The target was small ribosomal subunit protein bS20 from Lactiplantibacillus plantarum, and the binder was a nanobody. The site comprised helical surfaces, a connecting loop and the target's C-terminus. All structures and binding effects described here were computed, not measured.

Target sequence: MPIIKSAIERVKTNNKANVRNTAQMSAMRTAVKKFEAAKTAGADNVDDLYLAATSAVDKAASKGLIKRNKAARDKSRMAARYAK

Starting nanobody sequence: QVQLVESGGGLVQAGDSLRLACAASGITRPFSVMGWFRQAPGKEREYIARINRILGPTYYADSVKGRYTISRDNAKNTAYLQMNSLKPEDTANYYCAASYGLRSLDSAEGYAYWGQGTQVTVSS

Structure prediction before any mutation:
């Protein structure tokens, strides 16, 4: 196996993973922002957005995109915001 | 048409327990929050307990903490208030309230739907 061909395949795999990870992180941040806005506005769909945001944070943590301690802190902050 | 109907009020002696129920009808999805208020004659309405659909109970007034327990049964669309160690000062009309939004929940303003109330009288 040529070393150059193996290196090219690694770059392609890394680029695909980077694009996917960036999209997943952006989706998580968007879900959190939607929840925060719904809470501030008193919107009737706040429950759905809260669950979507916590699910997005959990998914990011399970994929290693954020550390477990960060996910726990973010969920704790959102739960406090939700309950108030 | 959304309705909240309270039940379980009555006349009891100090130290007794009562369980109030608030049955919701005419809804297509569970409320995000349900709560209980009470109003004694000549007094301002008092906010006493709140339960969130997702987080469970999130508030009790200091006047009832440790004696009252709020709960809900989503299958029956009903909230409950278990009131233990009742005192004459707990005498009031008890109102169930509910909302889909979660804003200003420490005041009547935050609740879009209301029951007509159930009377609890605690004699000494």
């Amino acid at each position: 196996m040529p070393i150059i061909k193996s290196a090219i395949e690694r770059v392609k795999t890394n680029n695909k993973a980077n694009v996917r990870n960036t999209a997943q992180m952006s989706a998580m941040r968007t879900a959190v922002k939607k929840f925060e806005a719904a809470k501030t506005a008193g919107a009737d769909n706040v429950d759905d957005l809260y669950l979507a945001a916590t699910s997005a944070v959990d998914k990011a943590a399970s994929k290693g995109l954020i550390k477990r301690n960060k996910a726990a802190r973010d969920k704790s902050r959102m739960a406090a915001r939700y309950a108030k | 048409q959304v309705q909240l109907v309270e039940s379980g009020g009555g006349l009891v002696q100090a130290g007794d327990s009562l369980r109030l129920a608030c049955a919701a009808s005419g809804i297509t999805r569970p409320f995000s929050v349900m709560g209980w208020f009470r109003q004694a004659p000549g007094k301002e309405r008092e906010y006493i307990a709140r339960i969130n659909r997702i987080l469970g109970p999130t508030y009790y007034a200091d006047s009832v903490k440790g004696r009252y327990t709020i709960s809900r049964d989503n299958a029956k669309n009903t909230a409950y208030l278990q009131m233990n160690s009742l005192k004459p000062e707990d005498t009031a009309n008890y109102y169930c309230a509910a909302s889909y939004g979660l804003r200003s929940l420490d005041s009547a303003e935050g609740y879009a739907y209301w029951g007509q109330g159930t009377q609890v009288t605690v004699s000494s």

Residues are numbered sequentially along each chain, without an antibody numbering scheme. Mutations always belong to the nanobody.

At the start, CDR1 offered hydrogen bonds from R29 to the backbone of target D44 and from S32 to target D47. In CDR2, R53 formed a salt bridge with that same D47, while I54 lay against target D47, Y50, L51 and Y82. R50, N52, L55 and T58 met the target's C-terminal stretch. CDR3 reached target K39, G42, D44, V46 and Y82 through Y100, L102 and R103.

Predicted affinity following S32P and R103K turned out far lower than at the start. Binder S32 had hydrogen-bonded to target D47, and R103 had rested on target G42. Proline lacks a hydroxyl and constrains the backbone, while lysine keeps arginine's charge but not its flat tip. No reliable binding arrangement emerged to separate these effects.

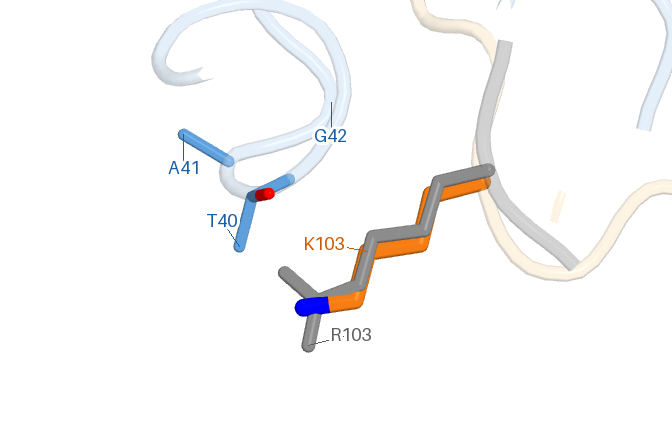
R103K near target T40, A41 and G42, with the old side chain gray, the new one orange and target residues blue. Only one of the repeated predictions is pictured each time, with dashes for its possible hydrogen bonds; the text counts only contacts that most of the models share.

In the S32Y/R53K mutant, modelled binding was greatly diminished, and the complex could not be placed with confidence. Both original residues had engaged target D47. Tyrosine may hold its hydroxyl too far out, and lysine offers a carboxylate fewer hydrogen bonds than arginine.

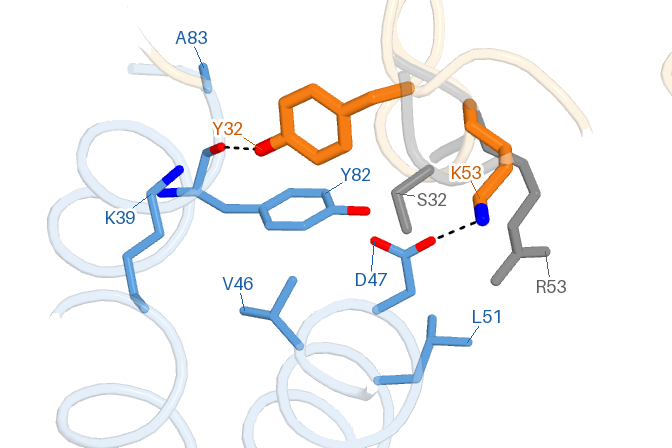
S32Y and R53K among target K39, V46, D47, L51, Y82 and A83.

With R53K and G101L, expected binding went down sharply, again without a dependable structure. Binder G101 had only grazed target G42, A43 and D44, where leucine might not fit. The recurrence of R53K cast suspicion on altering the salt bridge to target D47, without isolating it.

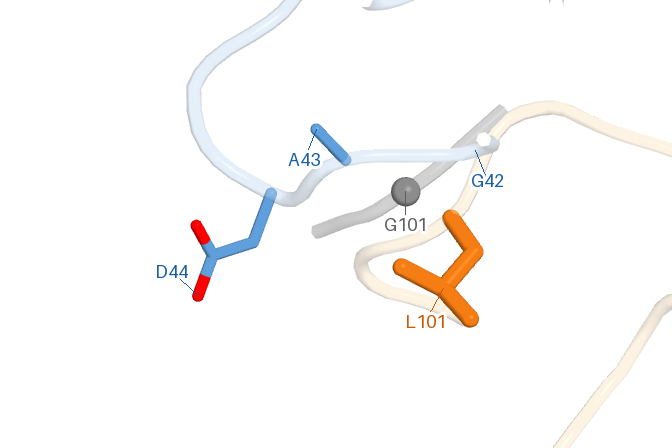
G101L beside target G42, A43 and D44.

N52K with Y100R was predicted to favor complex formation, and this candidate became the best design so far. Binder N52 had simply leaned on target Y82, whereas K52 hydrogen-bonded to the backbones of target Y82 and A83. Lysine's long, positive side chain plausibly suited the exposed carbonyls at a helix end. R100 lay against target D44 as tyrosine had, now with a complementary charge. Binder L55 also reached target Y50, while L102 lost its backbone bond to target K39. Neither mutation could be credited alone.

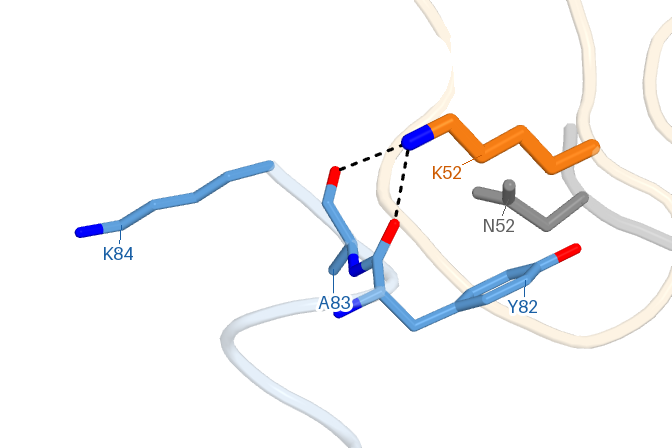
N52K beside target Y82, A83 and K84.

Judged against that design, the S32R/L102I candidate's computed hold was far looser, and its placement uncertain. Arginine could in principle pair with target D47, but is much longer than the serine it replaced. Isoleucine branches closer to the backbone and may have disturbed leucine's fit against target K39, V46 and Y82.

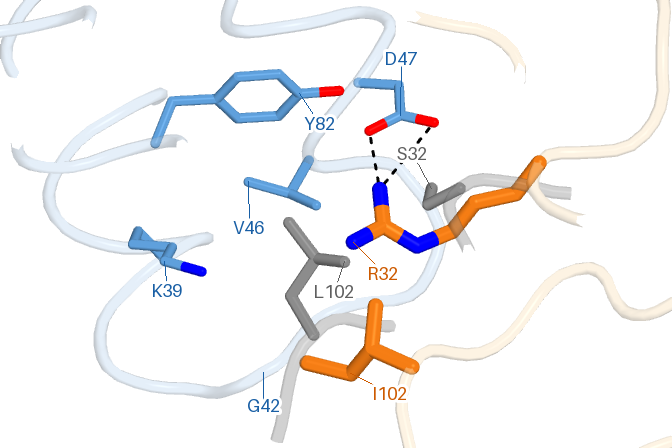
L102I and S32R with target K39, G42, V46, D47 and Y82.

Predicted affinity following K52H and G101S turned out lower. Binder H52 lay against target Y82 and A83 but kept only the backbone bond to A83, perhaps because histidine is shorter and usually uncharged. S101 settled on target G42. Gains elsewhere, including a salt bridge from binder R29 to target D44, came with the loss of L55's contacts with target Y50 and A83.

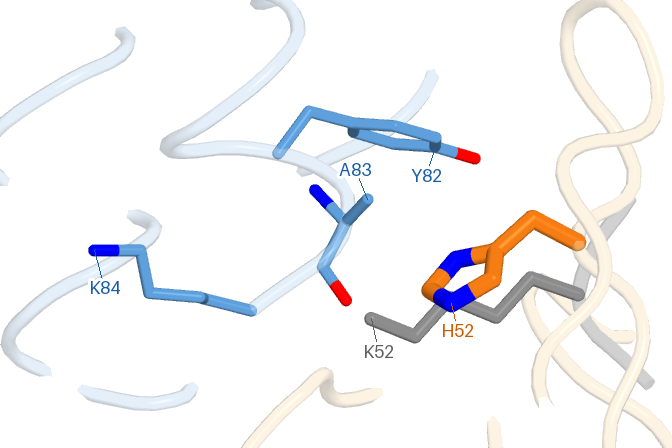
K52H beside target Y82, A83 and K84.

The K52E/R103G mutant showed greatly diminished binding in the calculation, with no trustworthy complex. Glutamate could not donate lysine's hydrogen bonds to the backbones of target Y82 and A83, and glycine removed the side chain that had covered target G42. Both changes also made the binder less positive opposite an aspartate-rich site.

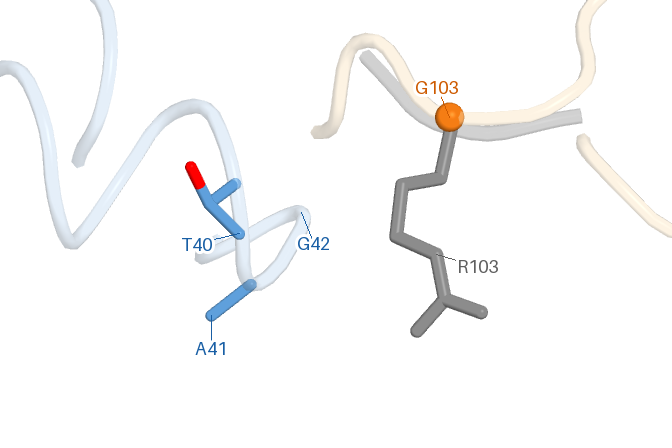
R103G near target T40, A41 and G42, with the variant laid onto the earlier design's pose.

When R29N accompanied R103G, expected binding fell steeply and no convincing pose was found. Binder R29 had by then both a backbone bond to target D44 and a salt bridge with target D48. Short, neutral asparagine could not reproduce the salt bridge, although the other lost arginine may have mattered too.

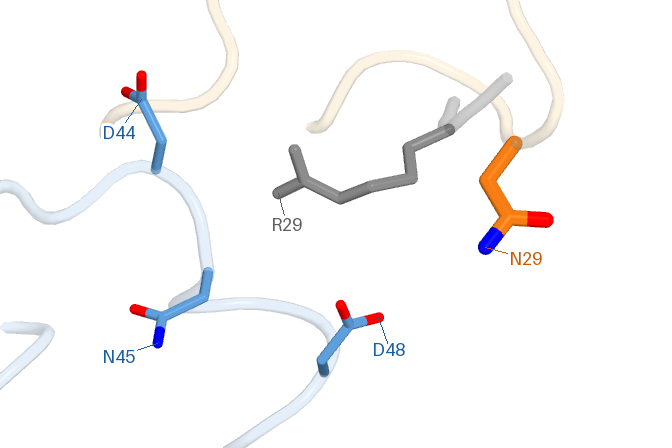
R29N near target D44, N45 and D48, with the variant laid onto the earlier design's pose.

K52W with L55W was predicted to disfavor complex formation strongly. Binder K52 had bonded to the target's terminal backbone, and L55 had nestled against target Y50, A79, Y82 and A83. Two bulky rings may have crowded this corner, though no reliable structure was available to show it.

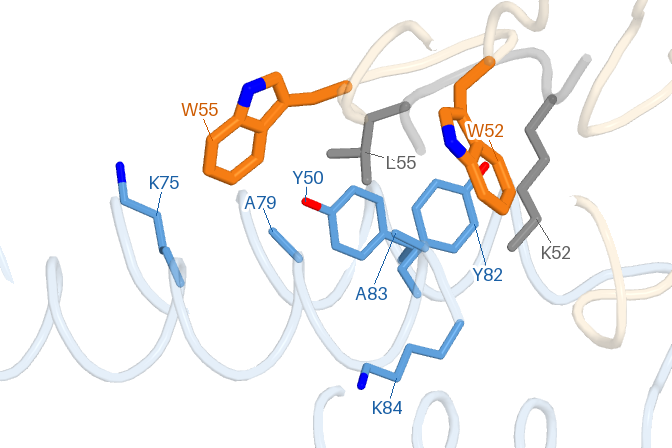
L55W and K52W among target Y50, K75, A79, Y82, A83 and K84.

Compared with the best design so far, the A112D candidate's modelled hold was firmer, and the mutation was carried forward. Binder A112, in CDR3, had made no persistent target contact. The new aspartate lay near target D44, a pairing of like charges that would ordinarily repel, so the contacts did not explain the gain.

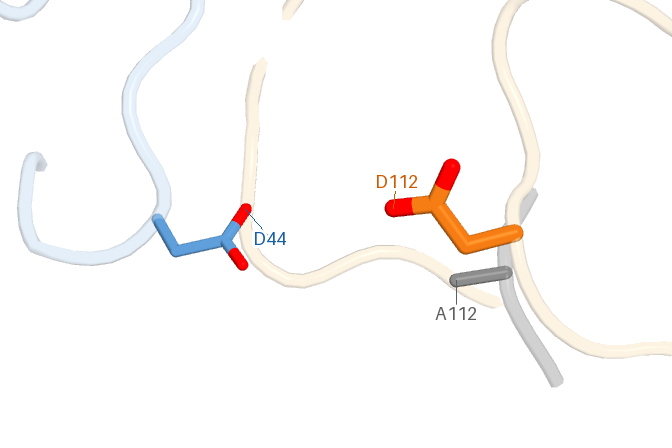
A112D near target D44.

Computed affinity following L102G and S104G turned out higher, and both were kept. The binder gave up leucine's contacts with target K39, V46 and Y82, while G102 formed a backbone-to-backbone hydrogen bond with target G42. Position 104 had no lasting contact before or after. Binder R50 gained a backbone bond to target A83 and contact with K84. However, K52 lost its bond to target A83 and neared the like-charged target K39, and L55 left target A79 and Y82. The glycines may together have let CDR3 settle differently.

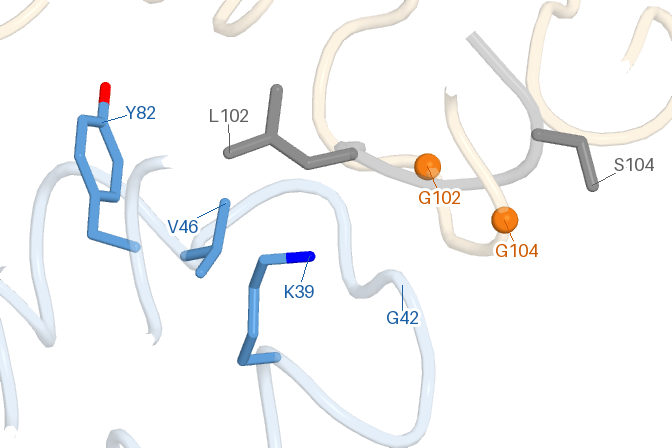
L102G and S104G with target K39, G42, V46 and Y82.

In the R100S/L105R mutant, predicted binding was greatly diminished. Binder S100 hydrogen-bonded to target D44, and R105 lay against target K84 and bonded to its backbone, where leucine had only brushed target K39 and K84. Yet binder R50 lost its hold on target A83 and K84. Positive charge had moved from an acidic neighbor to basic ones, which may have outweighed the new bonds.

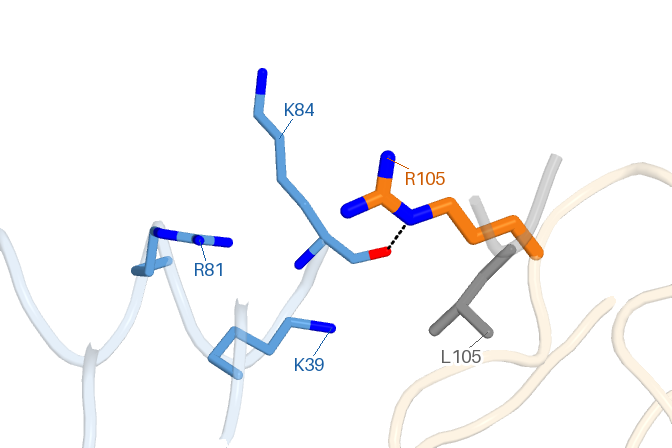
L105R near target K39, R81 and K84.

With R100F alone, expected binding went down. Phenylalanine still lay against target D44 but offered no opposite charge, suggesting that arginine contributed more than bulk. Binder L55 regained contacts with the target's C-terminal helix, while R50 lost contact with target K84, and R53 and P57 lost theirs with target Y82.

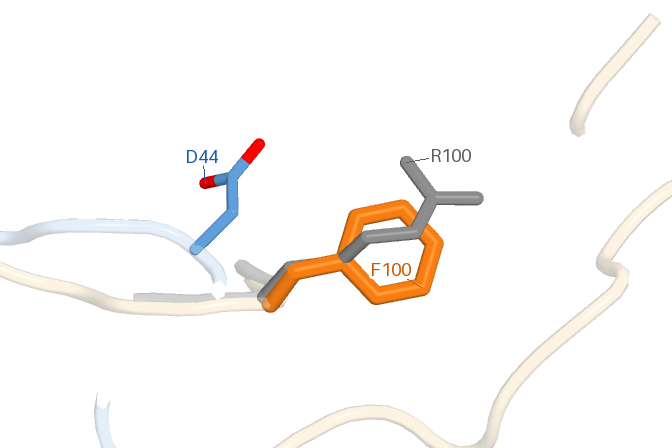
R100F beside target D44.

Y59F left predicted complex formation essentially unaffected and was not adopted. Binder Y59 had rested on target A83 and K84, whereas phenylalanine made no consistent contact, and R103 returned to target G42. The tyrosine's contacts appeared dispensable.

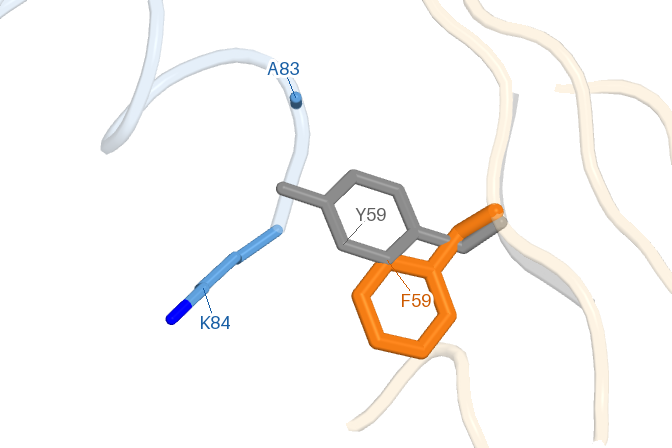
Y59F near target A83 and K84.

Against the best design so far, the F31N/S32K candidate's computed hold was much looser, with no credible arrangement. Binder F31 had only skimmed target D47 but may have supported CDR1's shape. Lysine, although opposite in charge to that aspartate, may have been too long to replace serine's hydrogen bond.

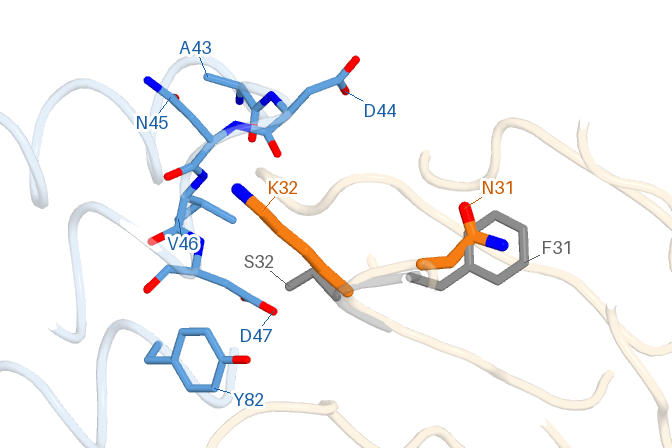
S32K and F31N near target A43 to D47 and Y82, with the variant laid onto the earlier design's pose.

Modelled affinity following R50W turned out lower. Binder R50 had hydrogen-bonded to the backbones of target A83 and K84, while tryptophan hardly reached A83. The backbone bonds from binder R53 to target Y82 and from G102 to target G42 also disappeared. A flexible, positive donor apparently suited the chain end better than a rigid ring.

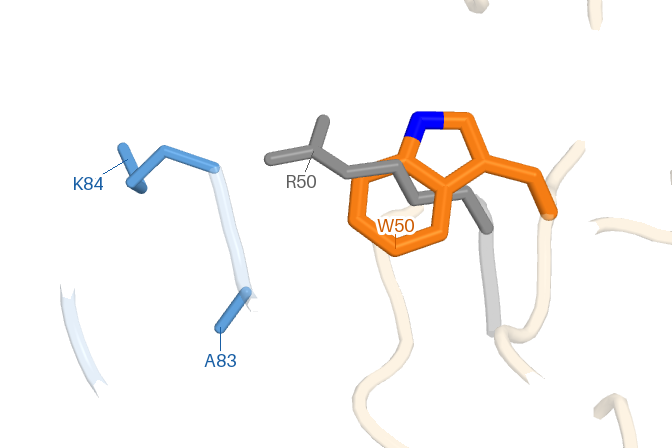
R50W beside target A83 and K84.

The S32V/R100N mutant's predicted binding was severely diminished, and its pose unresolved. Valine, though small, could not hydrogen-bond to target D47, and asparagine removed the positive charge beside target D44. Either loss could have contributed.

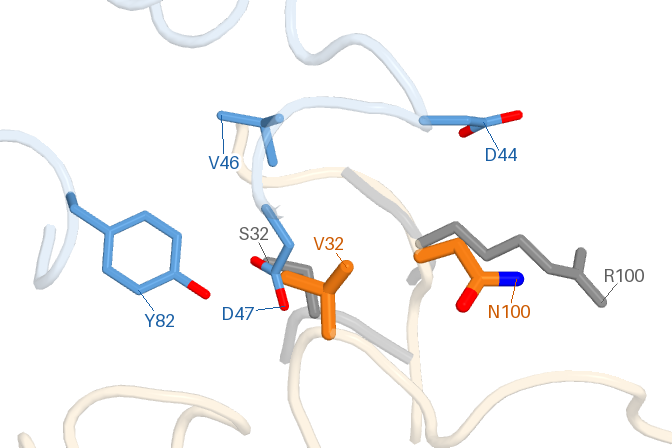
S32V and R100N with target D44, V46, D47 and Y82.

The best design overall carried N52K, Y100R, L102G, S104G and A112D. It was predicted to bind far better than the starting nanobody, with a moderately confident interface.

Final nanobody sequence: QVQLVESGGGLVQAGDSLRLACAASGITRPFSVMGWFRQAPGKEREYIARIKRILGPTYYADSVKGRYTISRDNAKNTAYLQMNSLKPEDTANYYCAASRGGRGLDSAEGYDYWGQGTQVTVSS

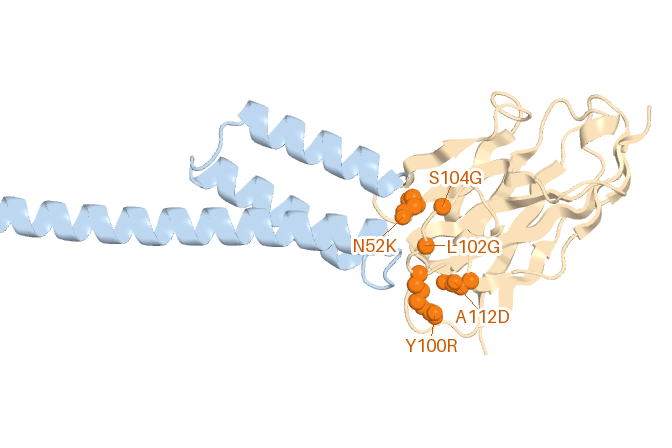
The whole final complex, with the target pale blue, the binder pale orange and side chains that differ from the start as orange spheres.

Taken together, the predictions favored a binder that met the target's aspartates with arginines: R29 at D48, R53 at D47 and R100 at D44. Target D47 also took a hydrogen bond from the small S32. At the target's C-terminus, they favored long, positive donors at binder positions 50 and 52, with nonpolar I54 against target Y50, L51 and Y82. In CDR3, glycines at 102 and 104 were favored as a pair, as was D112 for reasons unexplained.

The predictions argued against aromatic replacements for binder R50 and R100, even when more contacts formed elsewhere. Every candidate that replaced binder S32, R53, R103 or the newly installed K52 also fared worse, so these appeared best left alone, although each was only ever replaced alongside another mutation.